# Fitting a nanobody to a DUF5615 domain

The surface this nanobody covers lies at the C-terminal end of its target, a DUF5615 domain-containing protein from unclassified Bacteroidota. A helical stretch presents tyrosines beside a strand and a short tail, where hydrophobic side chains mix with positively charged ones.

The target sequence: MKFLIDVCLGVLIEKKLSESFNYDFKNIRDIDSQMEDTNILKIAYNEKRIIITSDKDFGELIFKNKMKHHGILLLKFDDLPFNNRVDAIINILKNYNKYLDNNFCVYHNNKLRIKKL

The starting nanobody, a 125-residue VHH: DVQLVESGGGSVQAGGSLRLSCAASGKTDELIIMGWFRQAPGKEREGVAAGDRIIGKTYYADSVKGRFTVSLDNAENTVYLQMNSLKPEDTALYYCAAMNYLKGPRLAPENYNYWGQGTQVTVSS

Folding the sequences together gives this model.
């Protein structure tokens, strides 16, 4: 599976994910830490990557502006301690990975939802 | 928001068969799991079978494996329970349930946020 990690998740989460999985992770921080969300979407679409982000603005880009994607995991967990945020992402990528392909997934309050286009 | 309506309950002799249906209406596009639960008099509600609308996986209680089959018609937003080789112990009020999220075990009733009113299944010896 191929992922594109948004800068909003932070360097410690980026490191934890690369240590925990043998997936193909690409970090936006390594390309351009100031990259606009529309360009993030273009890269992810062209490279067939699932975006992992906490930026709610991706919802508008997909459902209002109809931009293309191969999967988005939107994490709404600002209220969690850091270690619990790490554990949540690891659990999703381990146990719910089959739901992420071509889907807009939202994680909030220990629940994973799939929004339809 | 989401409404679930069960049908197909009734009375049958031991060894017989019944087929339950549950149609979902309302905001059904985001439902992930639909399942069947039952409650016998004096017992707690228990999971029977469930189906995943996204990845197609099915789940069964050990007590019904090989006798019951859950199936989904996603175009009609309907879940079915084919119940074969029925026993008196299967007598219960059967509920359809659904969840629009993933959290925890698929046969745990506390994880489901939509419920039908139930349909009675009675198996006589």
């Amino acid at each position: 599976m191929k992922f594109l990690i948004d800068v909003c998740l932070g360097v410690l989460i980026e490191k934890k994910l690369s240590e925990s999985f043998n997936y193909d992770f690409k970090n936006i921080r390594d390309i351009d830490s100031q990259m606009e969300d529309t360009n993030i979407l273009k890269i992810a679409y062209n490279e067939k990557r699932i975006i992992i982000t906490s930026d709610k603005d991706f919802g508008e880009l997909i459902f209002k502006n109809k931009m293309k994607h191969h999967g988005i995991l939107l994490l709404k967990f600002d209220d969690l301690p850091f270690n619990n945020r790490v554990d949540a992402i690891i659990n999703i990528l381990k146990n719910y990975n089959k739901y992420l392909d071509n889907n807009f997934c939202v994680y909030h309050n220990n629940k994973l939802r799939i929004k339809k286009l | 928001d989401v409404q679930l309506v069960e049908s197909g309950g009734g009375s049958v002799q031991a060894g017989g068969s019944l087929r339950l249906s549950c149609a979902a209406s309302g905001k059904t596009d985001e439902l992930i799991i639909m399942g069947w639960f039952r409650q016998a008099p004096g017992k707690e509600r228990e999971g029977v079978a469930a189906g995943d609308r996204i990845i197609g996986k099915t789940y069964y209680a050990d007590s019904v494996k090989g006798r019951f089959t859950v199936s989904l018609d996603n175009a009609e937003n309907t879940v079915y329970l084919q119940m074969n080789s029925l026993k008196p112990e299967d007598t219960a009020l059967y509920y359809c349930a659904a969840m629009n999220y993933l959290k925890g075990p698929r046969l745990a009733p506390e994880n489901y946020n939509y419920w039908g009113q139930g349909t009675q299944v009675t198996v006589s010896s």

Every structure and outcome here is a computed prediction, not a lab measurement. Numbering runs sequentially along each chain, without an antibody scheme.

At the start, the binder's CDR1 loop meets the target from Ile114 to Lys116, CDR2 gathers around target Tyr99, and CDR3 reaches both the helical tyrosines and the strand from Lys111 to Arg113. Each design adds a mutation to the baseline, the best design so far, and is compared with it.

## 1. What is the expected effect of I55T on binding?

It is expected to diminish binding, so the baseline stays. In CDR2, Ile55 rests against target Lys98 and Tyr99. Threonine keeps only the tyrosine contact, probably because this smaller, more polar side chain cannot span both.

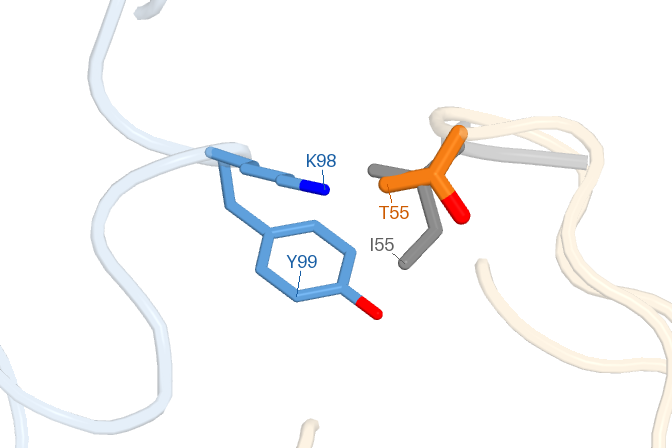
I55T, with the old side chain in gray, the new one in orange, and target Lys98 and Tyr99 in blue. Here and below, any dashes link polar atoms that lie close in one sampled model; some don't hold up in repeat predictions, and the text doesn't count them.

## 2. Is L102M affinity-enhancing, affinity-reducing or neutral?

It is predicted to be strongly affinity-reducing and is set aside. Leu102 of CDR3 nestles among target Tyr96, Tyr99 and Leu112, and its backbone hydrogen-bonds to that of Leu112. Methionine keeps the bond but loses the packing against Leu112, and binder Glu30 lets go of target Lys115. An unbranched chain may fill this space less well.

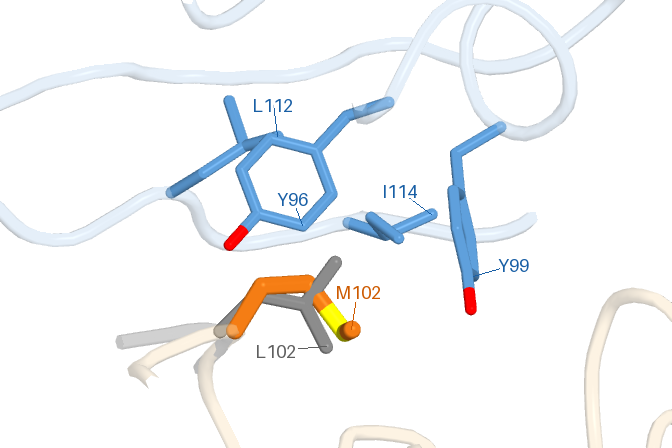
L102M beside target Tyr96, Tyr99, Leu112 and Ile114.

## 3. Would you keep L102F or drop it?

Drop it; predicted binding suffers badly. Phenylalanine retains leucine's contacts and adds target Ile114, while binder Ile55 loses touch with target Lys98. The contacts hardly explain so large a fall, though the bulky ring may shift the loops.

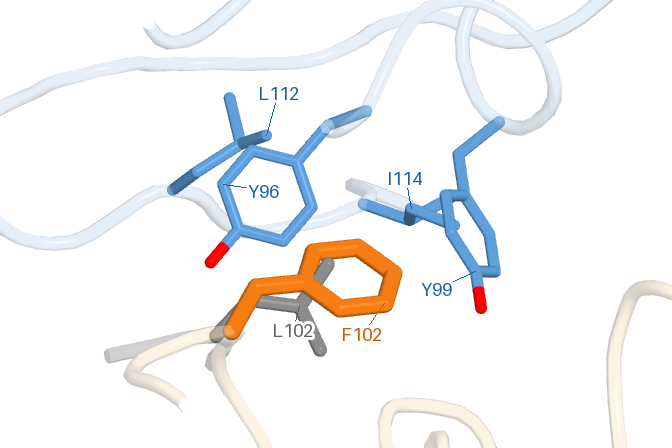
L102F among target Tyr96, Tyr99, Leu112 and Ile114.

## 4. What is D29E expected to do to binding?

It is expected to have essentially no effect, and the baseline keeps Asp29. Either acid at this CDR1 position lies against target Lys116, so the extra length seems to matter little.

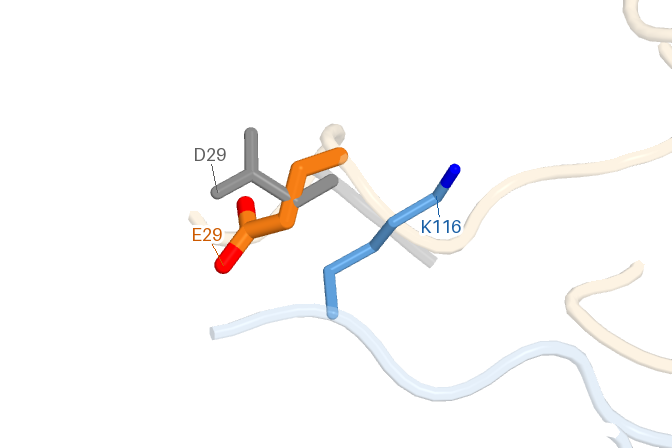
D29E next to target Lys116.

## 5. How would you categorise I54N?

It is strongly affinity-reducing in the prediction, so Ile54 stays. This CDR2 residue bridges target Tyr99 and Ile114, whereas asparagine reaches only Tyr99. Binder Glu30 also loses its salt bridge to target Lys115, and binder Ile55 its contact with target Lys98. A small polar amide is probably a poor partner for this hydrophobic patch.

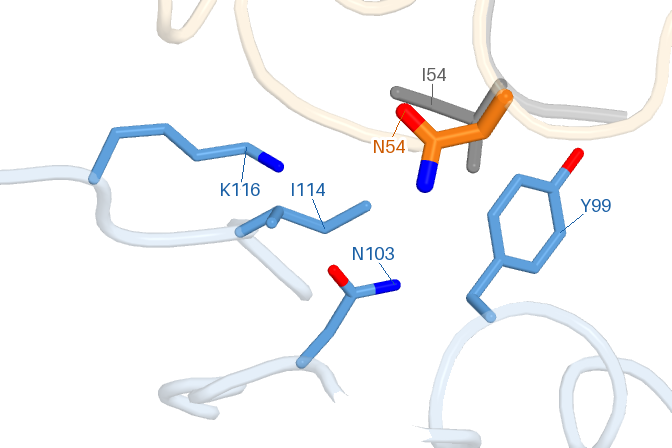
I54N with target Tyr99, Asn103, Ile114 and Lys116.

## 6. Is I55F one to keep or to drop?

Drop it; modelled binding suffers. Phenylalanine touches target Lys98 and Tyr99, as isoleucine does, but binder Glu30 no longer lies snugly against target Lys115. Taken with the threonine result, this suggests that position 55 depends on size and shape as well as hydrophobicity.

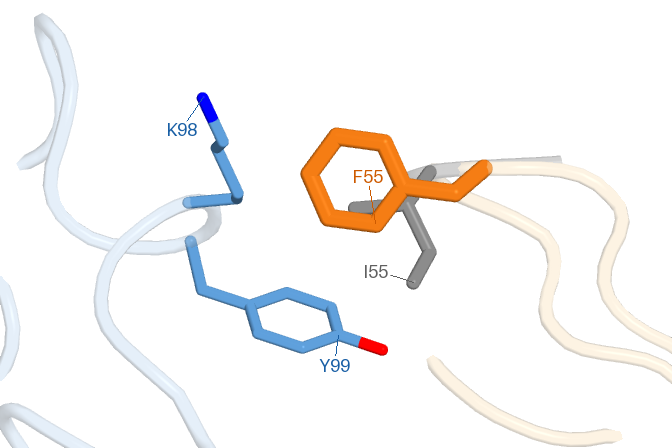
I55F alongside target Lys98 and Tyr99.

## 7. What effect should we expect from D52E?

Binding is expected to diminish sharply, and the baseline holds. Asp52 of CDR2 both hydrogen-bonds to target Tyr99 and sits close against it. Glutamate keeps only the bond, while binder Glu30 and Ile55 part from target Lys115 and Lys98, respectively. The charge is unchanged, so the likely problem is extra length nudging the surfaces apart.

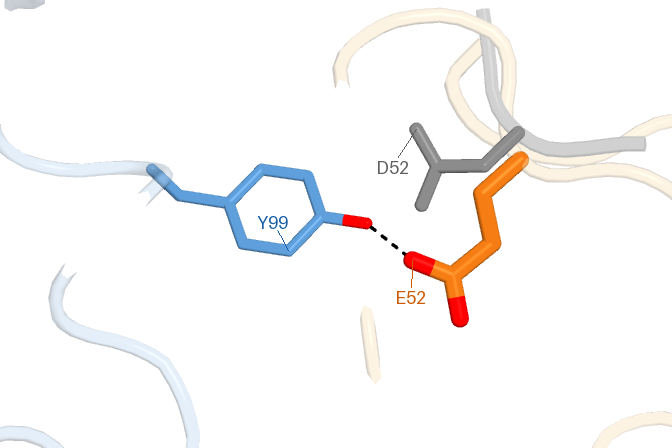
D52E beside target Tyr99.

## 8. Does N100D enhance affinity, reduce it or leave it alone?

It is predicted to enhance affinity and becomes the new baseline. Asn100 in CDR3 only grazes target Arg113. Aspartate forms a salt bridge with that arginine, along with a hydrogen bond from its own backbone. The gain plausibly comes from placing a negative charge by a positive one with almost no change in size.

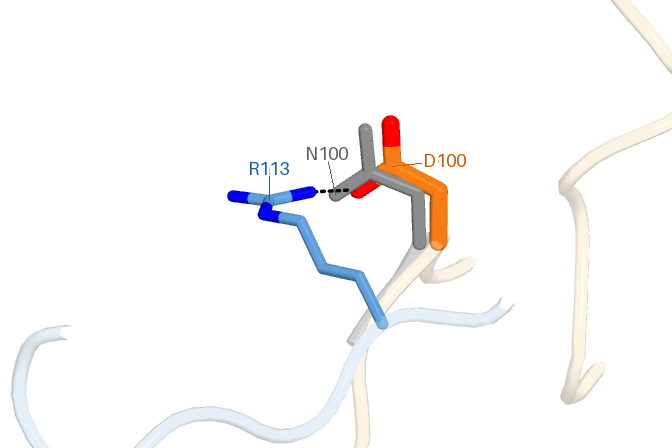
N100D next to target Arg113.

## 9. Should Y101F be kept or dropped?

Either would do; predicted binding hardly shifts, and the baseline retains Tyr101. Both rings lie against target Lys111 and Arg113, which suggests that this CDR3 residue's hydroxyl contributes little.

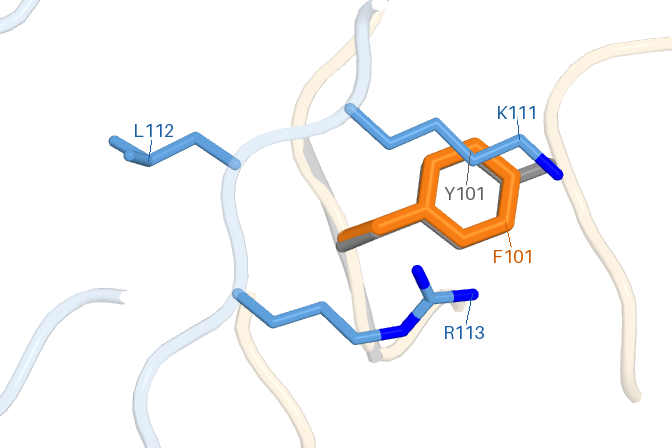
Y101F with target Lys111, Leu112 and Arg113.

## 10. How is binding expected to respond to N113D?

It is expected to diminish, so the binder keeps Asn113. Neither side chain at this CDR3 position makes lasting contact with the target, although the mutation costs binder Lys103 its contact with target Lys111. The effect seems indirect, and the contacts leave its cause unclear.

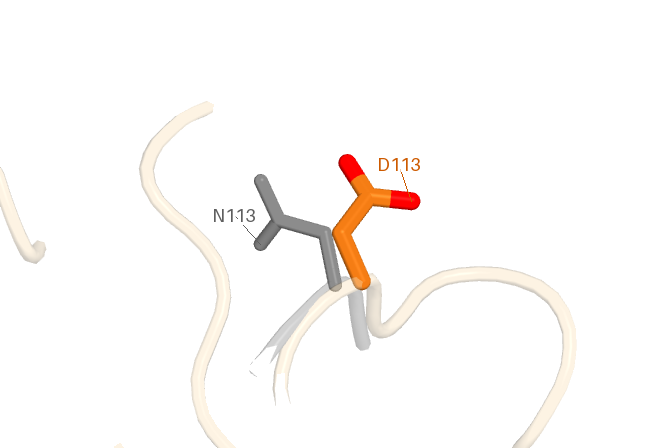
N113D in the binder, with no target residue near enough to be drawn.

## 11. Which category does K103G fall into?

It is affinity-enhancing in the prediction and joins N100D in the baseline. Lys103 in CDR3 leans on target Lys111, whereas glycine merely brushes target Tyr96 and Asn110. Giving up that contact may relieve repulsion between like charges, or glycine may let the loop settle more comfortably.

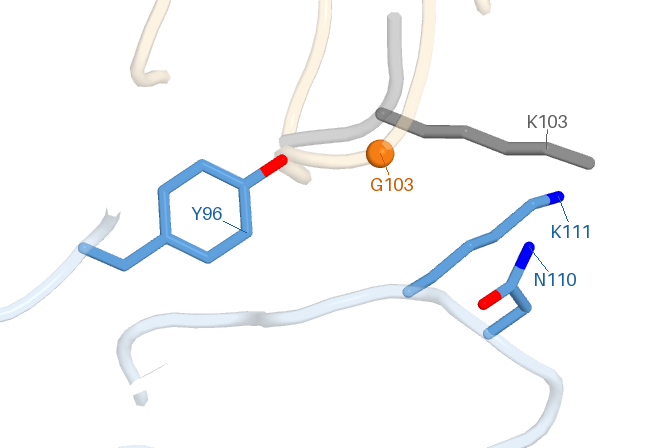
K103G near target Tyr96, Asn110 and Lys111.

## 12. Would you carry I32Q forward or leave it behind?

Leave it; computed binding suffers greatly. Ile32 of CDR1 sits against target Ile114. Glutamine keeps that contact, hydrogen-bonds to the Ile114 backbone and reaches target Arg113, while binder Leu102 also gains contact with Ile114. However, binder Asp29 separates from target Lys116, and binder Glu30 loses its packing and salt bridge with target Lys115. Those losses appear to outweigh the additions.

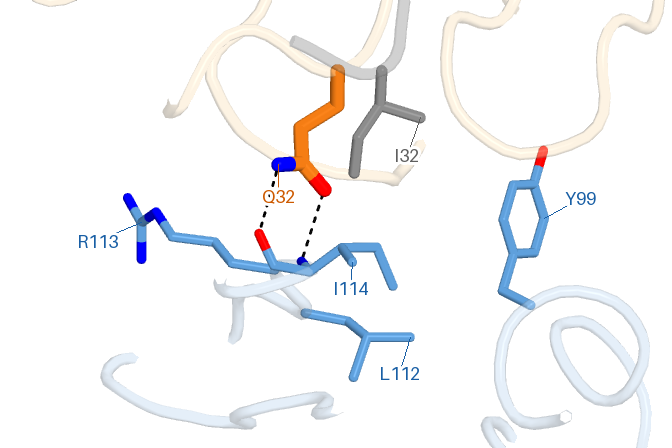
I32Q among target Tyr99, Leu112, Arg113 and Ile114.

## 13. What is the expected effect of I54Y?

No real change in binding is expected, and Ile54 remains in the baseline. Tyrosine spans target Tyr99 and Ile114 just as isoleucine does. Given the asparagine result, what seems to count is having enough nonpolar surface to reach both.

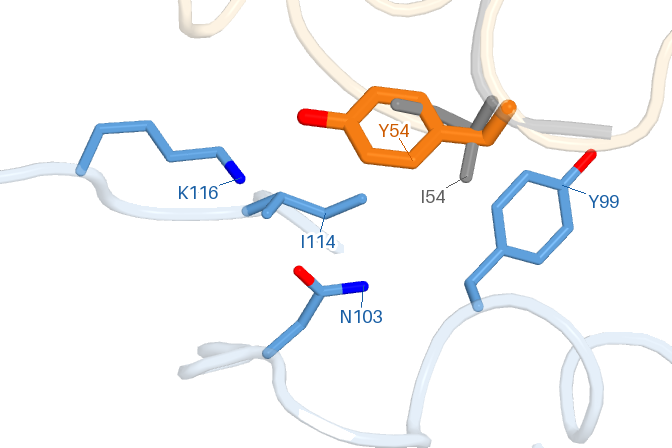
I54Y beside target Tyr99, Asn103, Ile114 and Lys116.

## 14. Is E30D enhancing, reducing or neutral for affinity?

It is predicted to be strongly reducing and is not adopted. In the current baseline, Glu30 of CDR1 lies along target Lys115 and Lys116, forming a salt bridge with the former and a hydrogen bond to the latter's backbone. Aspartate keeps only the salt bridge, apparently lacking the reach for the rest.

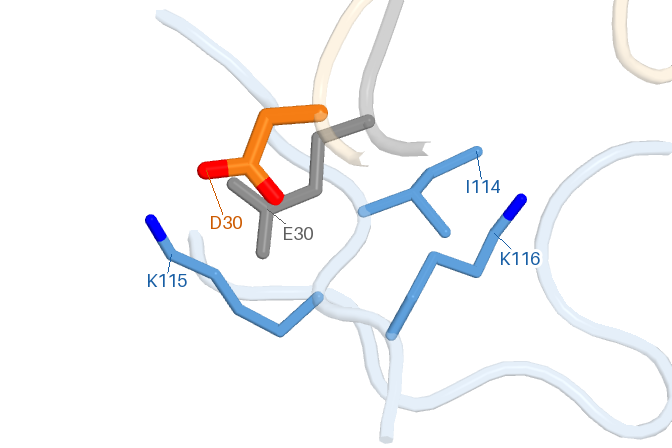
E30D with target Ile114, Lys115 and Lys116.

## 15. On the present baseline, would you keep L102F or drop it?

Drop it; predicted binding again suffers badly, even with N100D and K103G in place. The ring preserves leucine's contacts and adds target Ile114, this time with nothing lost elsewhere. The contacts do not account for the result, though crowding is a possibility.

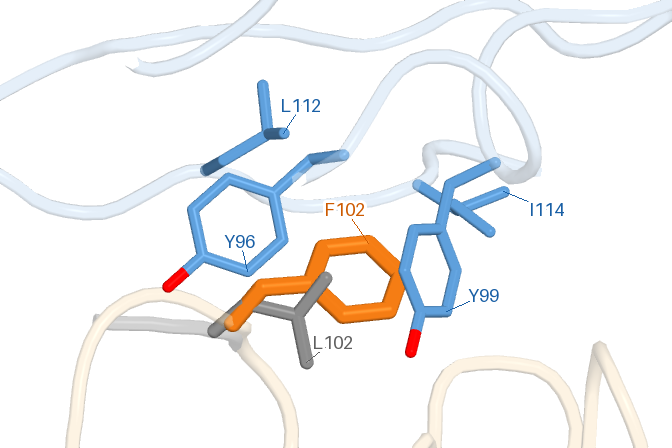
L102F surrounded by target Tyr96, Tyr99, Leu112 and Ile114.

## 16. What should we expect E30Y to do to binding?

It is expected to diminish binding greatly, so Glu30 stays. Tyrosine still touches target Lys115 but gives up the salt bridge and the interactions with target Lys116, which binder Asp29 also leaves. Together with E30D, this suggests that position 30 needs both charge and length.

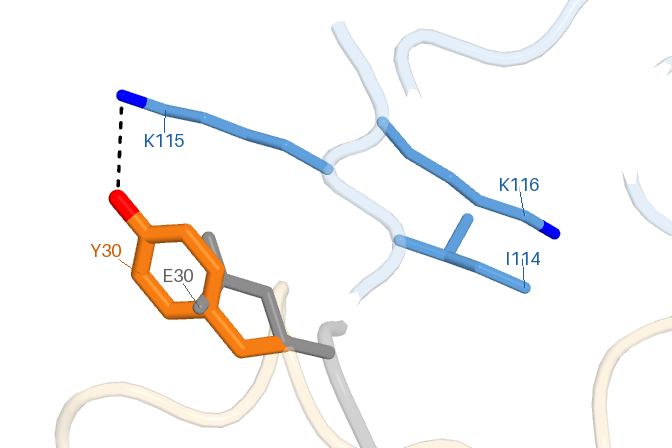
E30Y alongside target Ile114, Lys115 and Lys116.

## 17. How would you classify L102T?

It is predicted to be affinity-reducing, and Leu102 is retained. Threonine still meets target Tyr96, Tyr99 and Leu112 and keeps the backbone hydrogen bond, so no lost contact explains the decline. With methionine and phenylalanine also faring poorly, leucine's particular shape seems to suit this site.

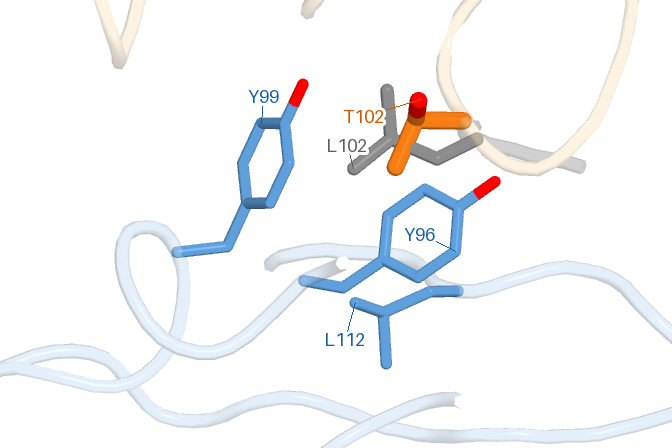
L102T next to target Tyr96, Tyr99 and Leu112.

## 18. Would you keep R106V or drop it?

Keep it; predicted binding improves, making this the new baseline. Arg106 in CDR3 only skims target Tyr96 and Tyr99, and valine makes no consistent target contact. No new contact at this position explains the gain, but shedding a positive charge near a lysine-rich surface may help.

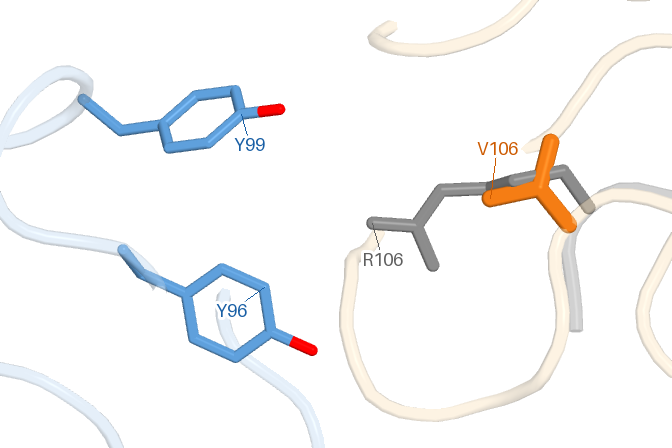
R106V with target Tyr96 and Tyr99.

## What this target wants from a binder

The best design combines N100D/K103G/R106V, all in CDR3. It is predicted to bind far better than the starting nanobody, and its interface is modelled with confidence.

Its sequence: DVQLVESGGGSVQAGGSLRLSCAASGKTDELIIMGWFRQAPGKEREGVAAGDRIIGKTYYADSVKGRFTVSLDNAENTVYLQMNSLKPEDTALYYCAAMDYLGGPVLAPENYNYWGQGTQVTVSS

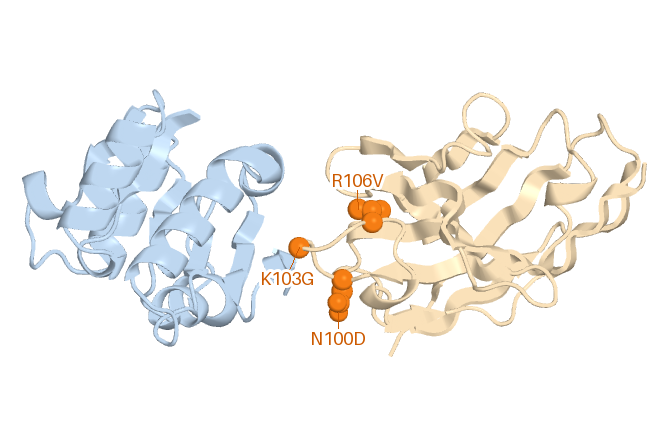
The whole final complex, with the target in pale blue, the binder in pale orange and the side chains changed by N100D/K103G/R106V as orange spheres.

The predictions favor a closely fitted hydrophobic center. Binder Leu102 sits among target Tyr96, Tyr99 and Leu112, while binder Ile32, Ile54 and Ile55 together cover target Ile114, Tyr99 and Lys98. Leucine is preferred at position 102 and isoleucine at 32 and 55, with the short Asp52 hydrogen-bonding to target Tyr99. There is more freedom elsewhere: position 54 accepts tyrosine, 101 accepts phenylalanine, and 29 takes either acid.

Around that center, they favor well-placed acids and less positive charge. Binder Glu30 pairs with target Lys115 and binder Asp100 with target Arg113. Uncharged residues do better at positions 103 and 106, and in the final model the Gly103 backbone hydrogen-bonds to target Tyr96.

The predictions argue against polar replacements in the hydrophobic center, aromatic rings at 55 or 102, and changing the length of the acids at 30 or 52. They also caution against adding an acid with no target partner, as at binder position 113.